The target is a DUF3846 domain-containing protein from Clostridia.

Target sequence: MNTYEVTITETLERKIEVEAESVEEAQRRVKEGWENSDYILLPDDFSDVNFSTKEIGNQKIKVVLLEPGKIARTAEIGTSLKDLQEIVDGYIETAHFFDEPVCLVCNEEGKVRELPINRGIYDKNKKLIDVIVGTAFICDCSGEEFGSLSDEQIKKYTKELMYPEKFYFNGNEIVGKKFNPNNREHER

Starting nanobody (VHH), numbered sequentially along the chain: QVQLVESGGGLVQAGGSLRLSCAASGNISSLNATGWYRQTPGSQRELVATILRIGGRSAGNTNYVDSVKGRFTISGDNAKNTVYLQMSSLKPEDTAVYYCNLNSINTRNGEEYDYWGQGTQVTVSS

Every structure and binding outcome described here comes from prediction, and none from experiment.

## Trial 1: position 31

L31->I, in CDR1 of the binder, is predicted to be damaging. The original leucine rests against V131 and I174, hydrophobic residues on strands of the target, whereas the mutant cannot be placed reliably. Isoleucine is the same size but branches nearer the backbone, which may fit poorly in this particular setting. The starting design remains the parent sequence, the best so far and the basis for the next trial.

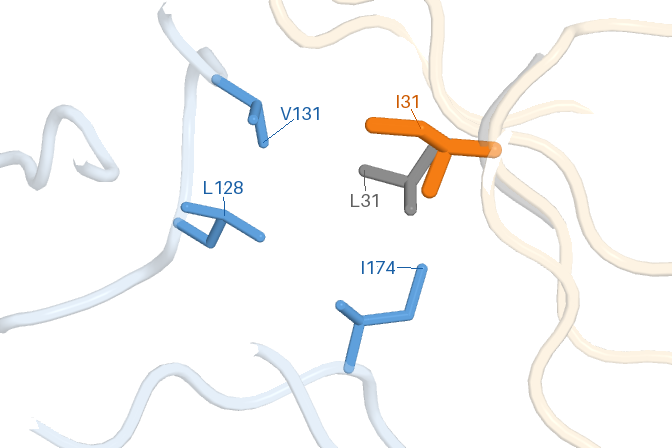
L31->I, laid onto the parent's pose near target L128, V131 and I174, with the old side chain gray, the new one orange and target residues blue. Dashes in these pictures mark polar contacts in a single prediction; the text follows the consensus of the predictions, so the two can differ.

## Trial 2: positions 52, 53 and 56

The CDR2 mutations L52->W/R53->L/G56->H are computed to be unfavorable. In the parent, L52 lies against target F169, R53 has no stable partner and G56 grazes target E114. No dependable pose emerges for the mutant. Added bulk at 52 or 56 could crowd the interface, but the three effects cannot be separated, and none of the mutations is kept.

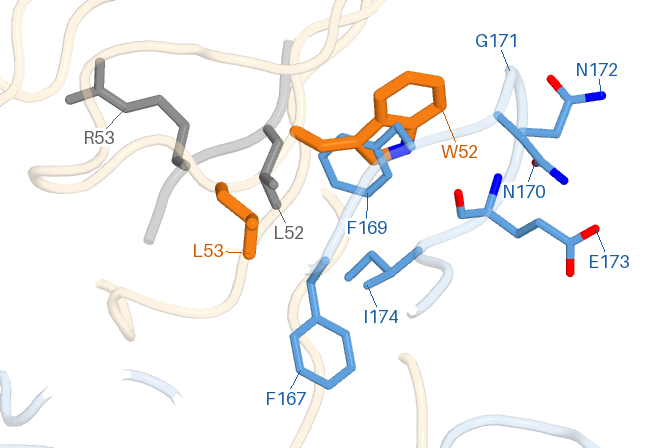
L52->W and R53->L, laid onto the parent's pose near target F167, F169 and I174.

## Trial 3: positions 30, 33 and 107

With S30->Y/A33->L/T107->W, the modelled interface deteriorates. In CDR1, S30 lightly touches target K111 and A33 meets target F169. In CDR3, T107 hydrogen bonds to K111 and pairs its backbone with target V131. All three replacements are much larger, and the mutant's placement is uncertain. Crowding is plausible, though no single mutation can be blamed, and the set is dropped.

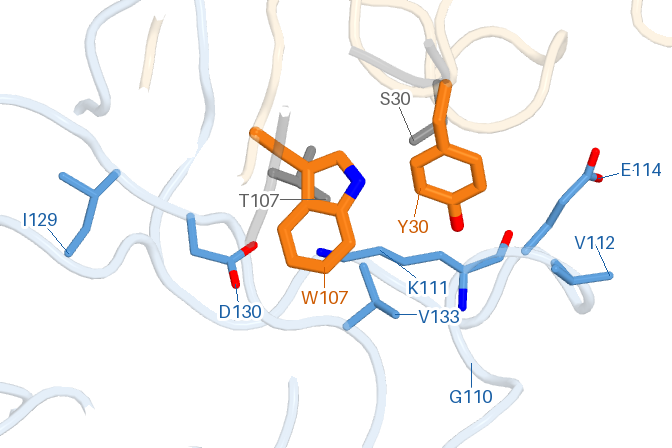
T107->W and S30->Y, with target residues including K111, E114, I129 and D130.

## Trial 4: position 109

N109->S in CDR3 is predicted to be tolerated, with no real gain. The asparagine only brushes target I129, so a smaller polar residue presumably gives up little. The mutant's pose is too uncertain to confirm this, and the parent sequence stands.

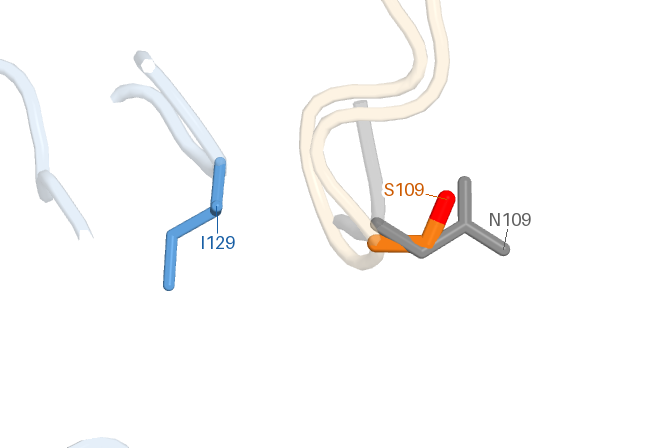
N109->S beside target I129.

## Trial 5: position 32

N32->R in CDR1 is predicted to be strongly advantageous. The residue's own contacts do not explain why, since arginine, like asparagine, only skims target I174.

Instead, the whole binder shifts. Its L31 gains contact with target D130, L52 with target Y168, and I54 with target V131. Meanwhile R57 loses its salt bridge to target E114, and T107 loses its hydrogen bond and packing with target K111. Closer packing on the target's strands may outweigh these polar interactions, which water competes for on an exposed surface. The mutant becomes the parent sequence.

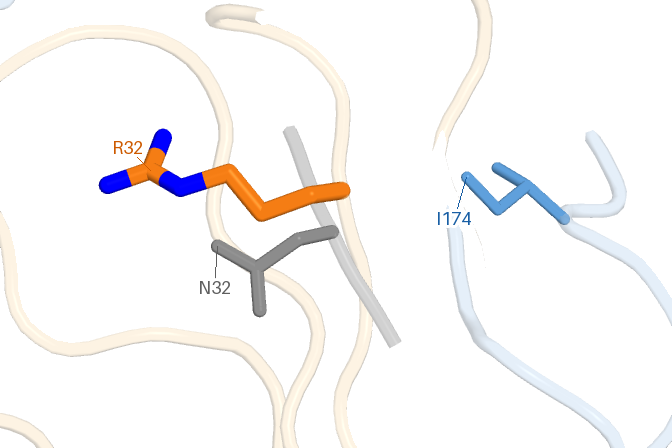
N32->R beside target I174.

## Trial 6: positions 30, 31 and 101

The S30->Q/L31->V/N101->W mutant is expected to be a much weaker binder. The parent's L31 covers target D130, V131 and I174, while S30 and CDR3 residue N101 make glancing contact with target K111 and F169, respectively. The mutant has no well-defined pose. Valine may be too short to fill the site, or either larger residue may obstruct it. All three are discarded.

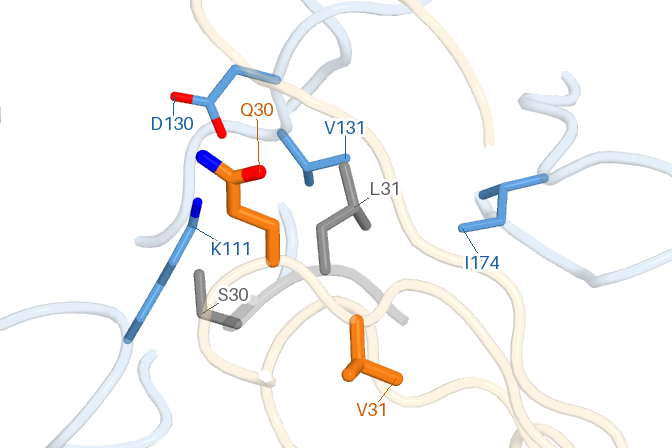
L31->V and S30->Q, laid onto the parent's pose near target K111, D130, V131 and I174.

## Trial 7: position 50

T50->N in CDR2 is predicted to be harmless but no better. Both side chains sit against target F169. Elsewhere, hydrogen bonds form from binder S30 to target K111 and from binder N63 to the F169 backbone. Binder N61 loses its bond to the target F167 backbone, and A33 parts from target I174. These changes appear to balance, and threonine stays.

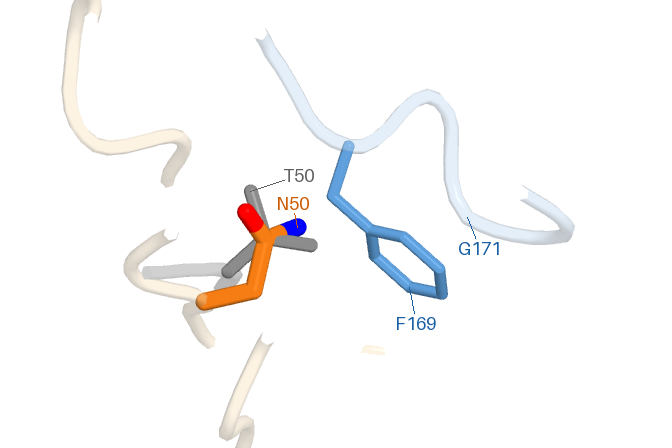
T50->N near target F169 and G171.

## Trial 8: position 107

T107->I is computed to be highly unfavorable. In the parent, this CDR3 threonine lies against target D130, and with isoleucine the binder finds no convincing placement. A larger side chain branched next to the backbone may be awkward here, although the contacts do not establish a cause. The mutation is dropped.

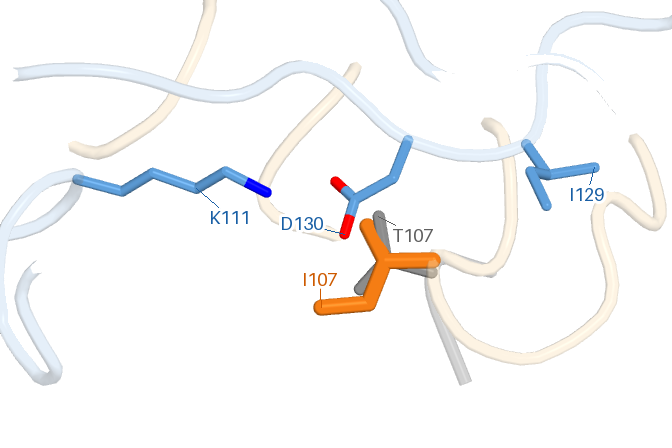
T107->I near target K111, I129 and D130.

## Trial 9: position 55

The modelled interface deteriorates sharply with G55->L. This CDR2 glycine makes only slight contact with target K111, yet replacing it leaves the pose unresolved. Glycine permits backbone angles that other residues resist, so leucine may distort the loop or simply lack room beside the target's helix. Glycine is retained.

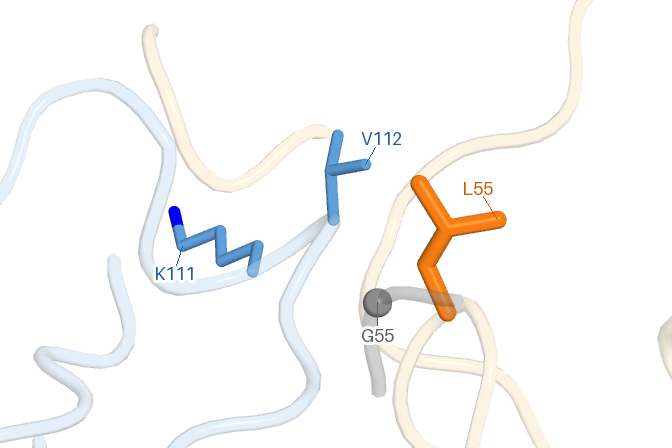
G55->L near target K111 and V112.

## Trial 10: position 31

L31->I, now made in the parent carrying R32, is predicted to be helpful. Isoleucine touches the same target residues as leucine, D130, V131 and I174, so the contacts alone do not explain the gain. The same mutation was damaging in trial 1, which suggests that the shifted pose suits its shape better. A mutation's value can depend on the rest of the sequence. This mutant becomes the parent.

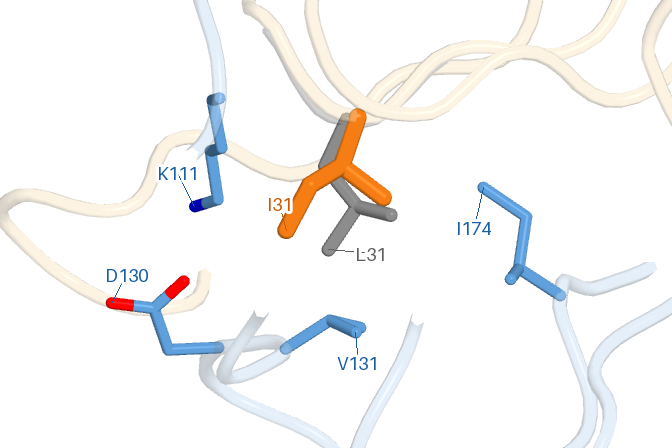
L31->I among target K111, D130, V131 and I174.

## Trial 11: position 111

Binder mutation E111->A, in CDR3, makes no appreciable difference to the prediction. The glutamate is only marginally in contact with target K127, and alanine has no lasting partner. Although the original charges are complementary, such a loose pairing probably contributes little. The parent is unchanged.

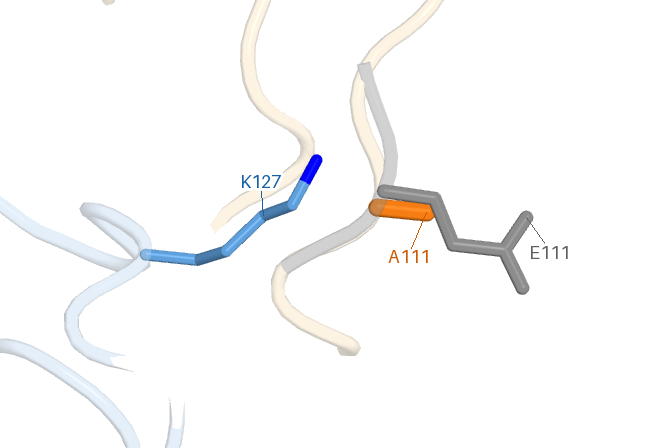
Binder E111->A near target K127.

## Trial 12: positions 106, 109 and 112

The modelled interface improves with N106->G/N109->S/E112->I, all in CDR3. Neither asparagine had a steady target contact. Now G106 grazes target I129, and S109 forms a backbone hydrogen bond with target K127, while binder G110 loses its own to that residue. E112 sat close to the like charge of target E173, and isoleucine removes that pairing without making a stable contact. Binder I105 also loses contact with I129, and R57 loses a hydrogen bond to the target L115 backbone.

Relief of repulsion and a reshaped loop are both plausible causes. N109->S alone was neutral in an earlier parent, but no mutation is isolated in this one. All three are carried forward.

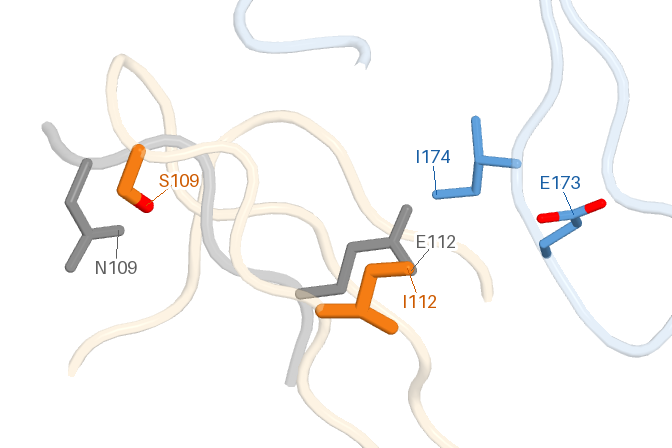
E112->I and N109->S, with target E173 and I174.

## Trial 13: position 33

A33->L in CDR1 is predicted to be harmful. Leucine meets the same target residues as alanine, F169 and I174. Around it, binder S30 gains contact with target K111 and N61 with target Y168. However, I31 separates from I174, N103 leaves F169, and framework residue Y37 loses its hydrogen bond to the target G171 backbone. The longer side chain seems to wedge its neighbors away from the hydrophobic patch, and alanine stays.

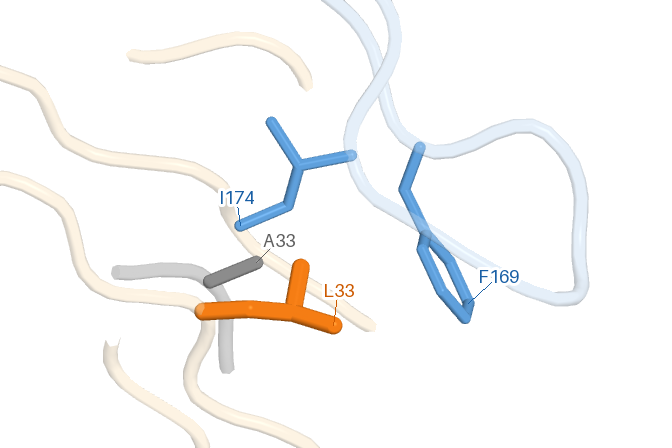
A33->L against target F169 and I174.

## Trial 14: position 114

Binder mutation D114->E is computed to be neutral. Neither acidic residue holds a contact with the target from this CDR3 position, so the extra length probably matters little. Binder R57 regains its hydrogen bond to the target L115 backbone without evident benefit, and the mutation is not adopted.

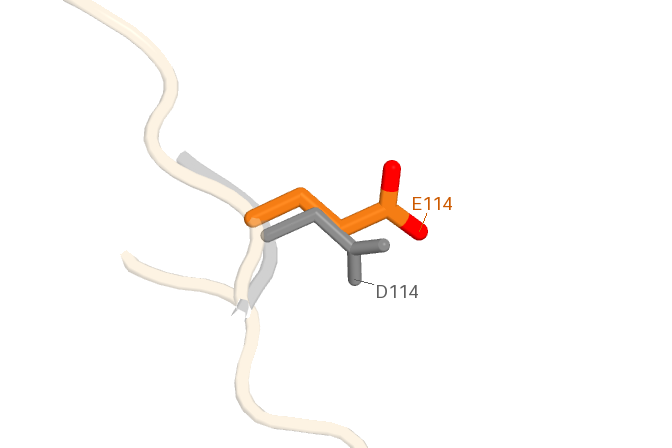
Binder D114->E, with no target residue close enough to be drawn.

## Trial 15: position 107

T107->L is predicted to be tolerated, leaving the design about level with its parent. Leucine keeps the contact with target D130, and binder R108 adds a hydrogen bond to the target H96 backbone. The threonine hydroxyl thus appears dispensable here. The contrast with isoleucine in trial 8 could reflect leucine's more distant branch point or the changes made to the parent since then. Threonine is kept.

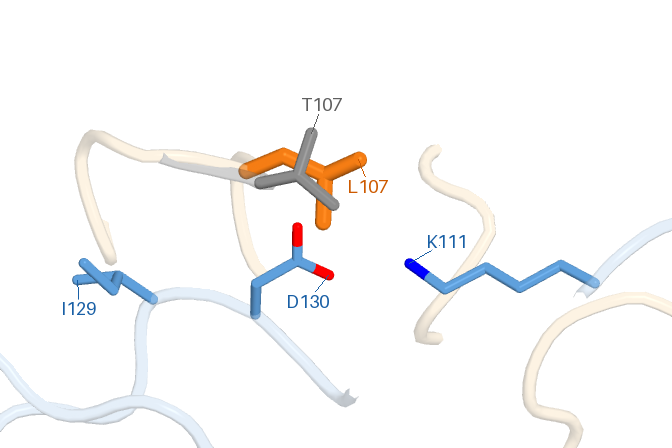
T107->L near target K111, I129 and D130.

## Trial 16: position 56

With G56->S, the modelled interface is about as good as before. Serine preserves this CDR2 position's backbone hydrogen bond with target K111. It also bonds to the backbones of K111 and target V112, and rests against V112. The new bonds may merely repay the cost of taking these polar groups out of water. The parent keeps glycine.

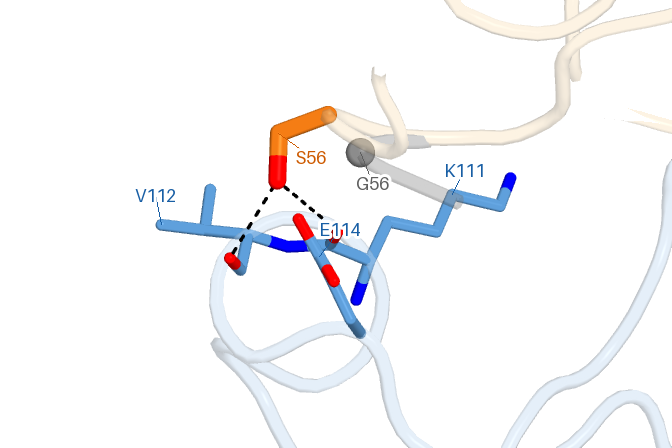
G56->S near target K111, V112 and E114.

## Trial 17: positions 56, 107 and 110

G56->A/T107->K/G110->E is expected to give a weaker binder. A56 retains the backbone bond with target K111 and adds contact with target V112 and E114. K107 scarcely reaches target D130, despite their opposite charges, and E110 loses glycine's light contacts with target K127, L128 and I129. Binder I105 regains I129, while I31 gains K111 but loses target I174.

The loosened contacts at 107, 110 and 31 may account for the decline, though it cannot be assigned to one mutation. The set is discarded.

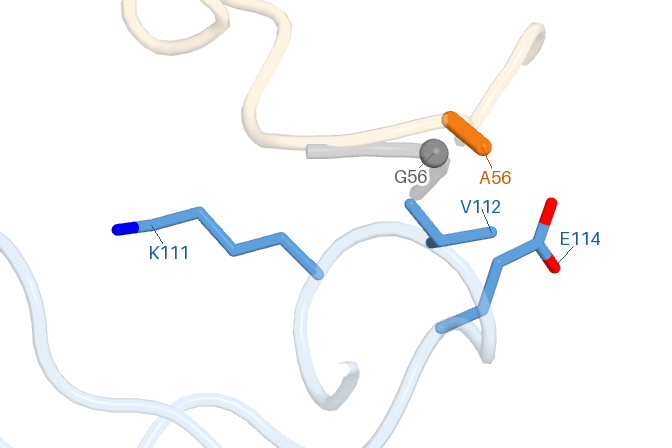
G56->A near target K111, V112 and E114.

## Trial 18: position 33

A33->V is predicted to be harmless, without being an improvement. Valine contacts target F169 and I174, as alanine does. As with leucine in trial 13, binder N61 gains target Y168, Y37 loses its bond to target G171, and N103 leaves F169, so those changes alone are unlikely to explain leucine's penalty. With the shorter valine, however, I31 stays on I174, which may be the difference that matters. The parent sequence stands.

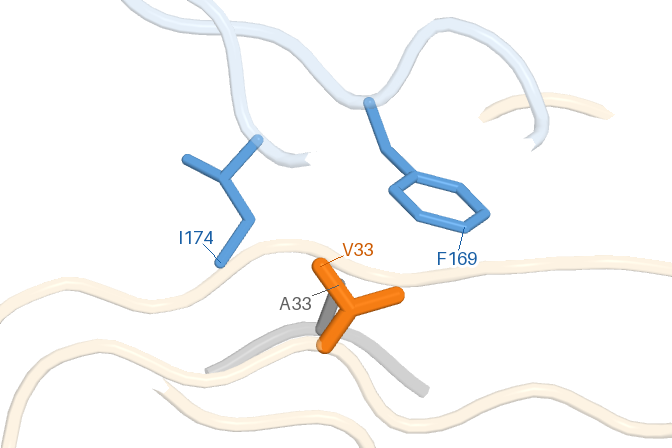
A33->V against target F169 and I174.

## The resulting design and what the target asks of a binder

The best design is that of trial 12, carrying L31->I/N32->R/N106->G/N109->S/E112->I. It is expected to be a much stronger binder than the starting nanobody, and its interface is modelled with confidence.

Final sequence: QVQLVESGGGLVQAGGSLRLSCAASGNISSIRATGWYRQTPGSQRELVATILRIGGRSAGNTNYVDSVKGRFTISGDNAKNTVYLQMSSLKPEDTAVYYCNLNSIGTRSGEIYDYWGQGTQVTVSS

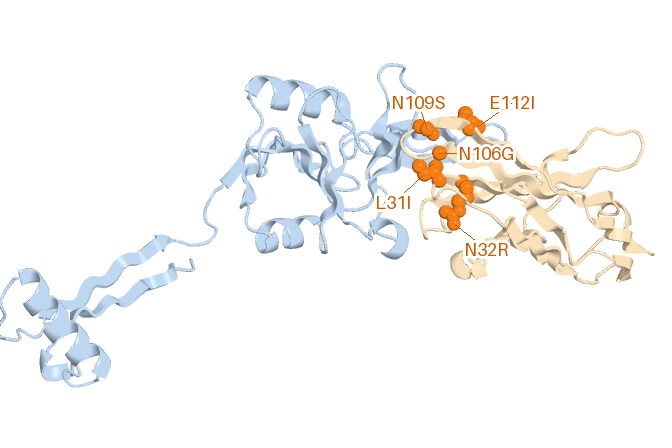
The final complex, with the target pale blue, the binder pale orange and side chains that differ from the start as orange spheres.

The predictions favor aliphatic side chains on the target's hydrophobic strand residues. Binder I31 covers target V131, I174 and neighboring D130, while L52 lies on target F167, Y168 and I174. I54 reaches target I117, V131 and F167, and I105 meets target L128 and I174. Target F169 is surrounded by the compact binder residues A33, T50 and N103. Arginine is favored at binder position 32, apparently through its effect on the pose, and isoleucine is preferred at 31 only once that arginine is present.

Polar contacts in the final model mostly involve backbone atoms. Binder G56 bonds with target K111, R108 with I129, S109 with K127, Y37 with G171 and N103 with N172, and binder S30 adds a hydrogen bond to K111. Extra hydrogen bonds do not reliably improve the prediction, and the largest gain came despite a lost salt bridge.

Among binder positions, the predictions favor alanine or valine at 33, glycine at 55, glycine or serine at 56, and threonine or leucine at 107 against target D130. They argue against leucine at 33 or 55, against isoleucine at 107 in the parent where it was tried, and against enlarging several interface residues at once. More tentatively, they favor keeping acidic residues away from target E173 and preserving the contact between binder I31 and target I174.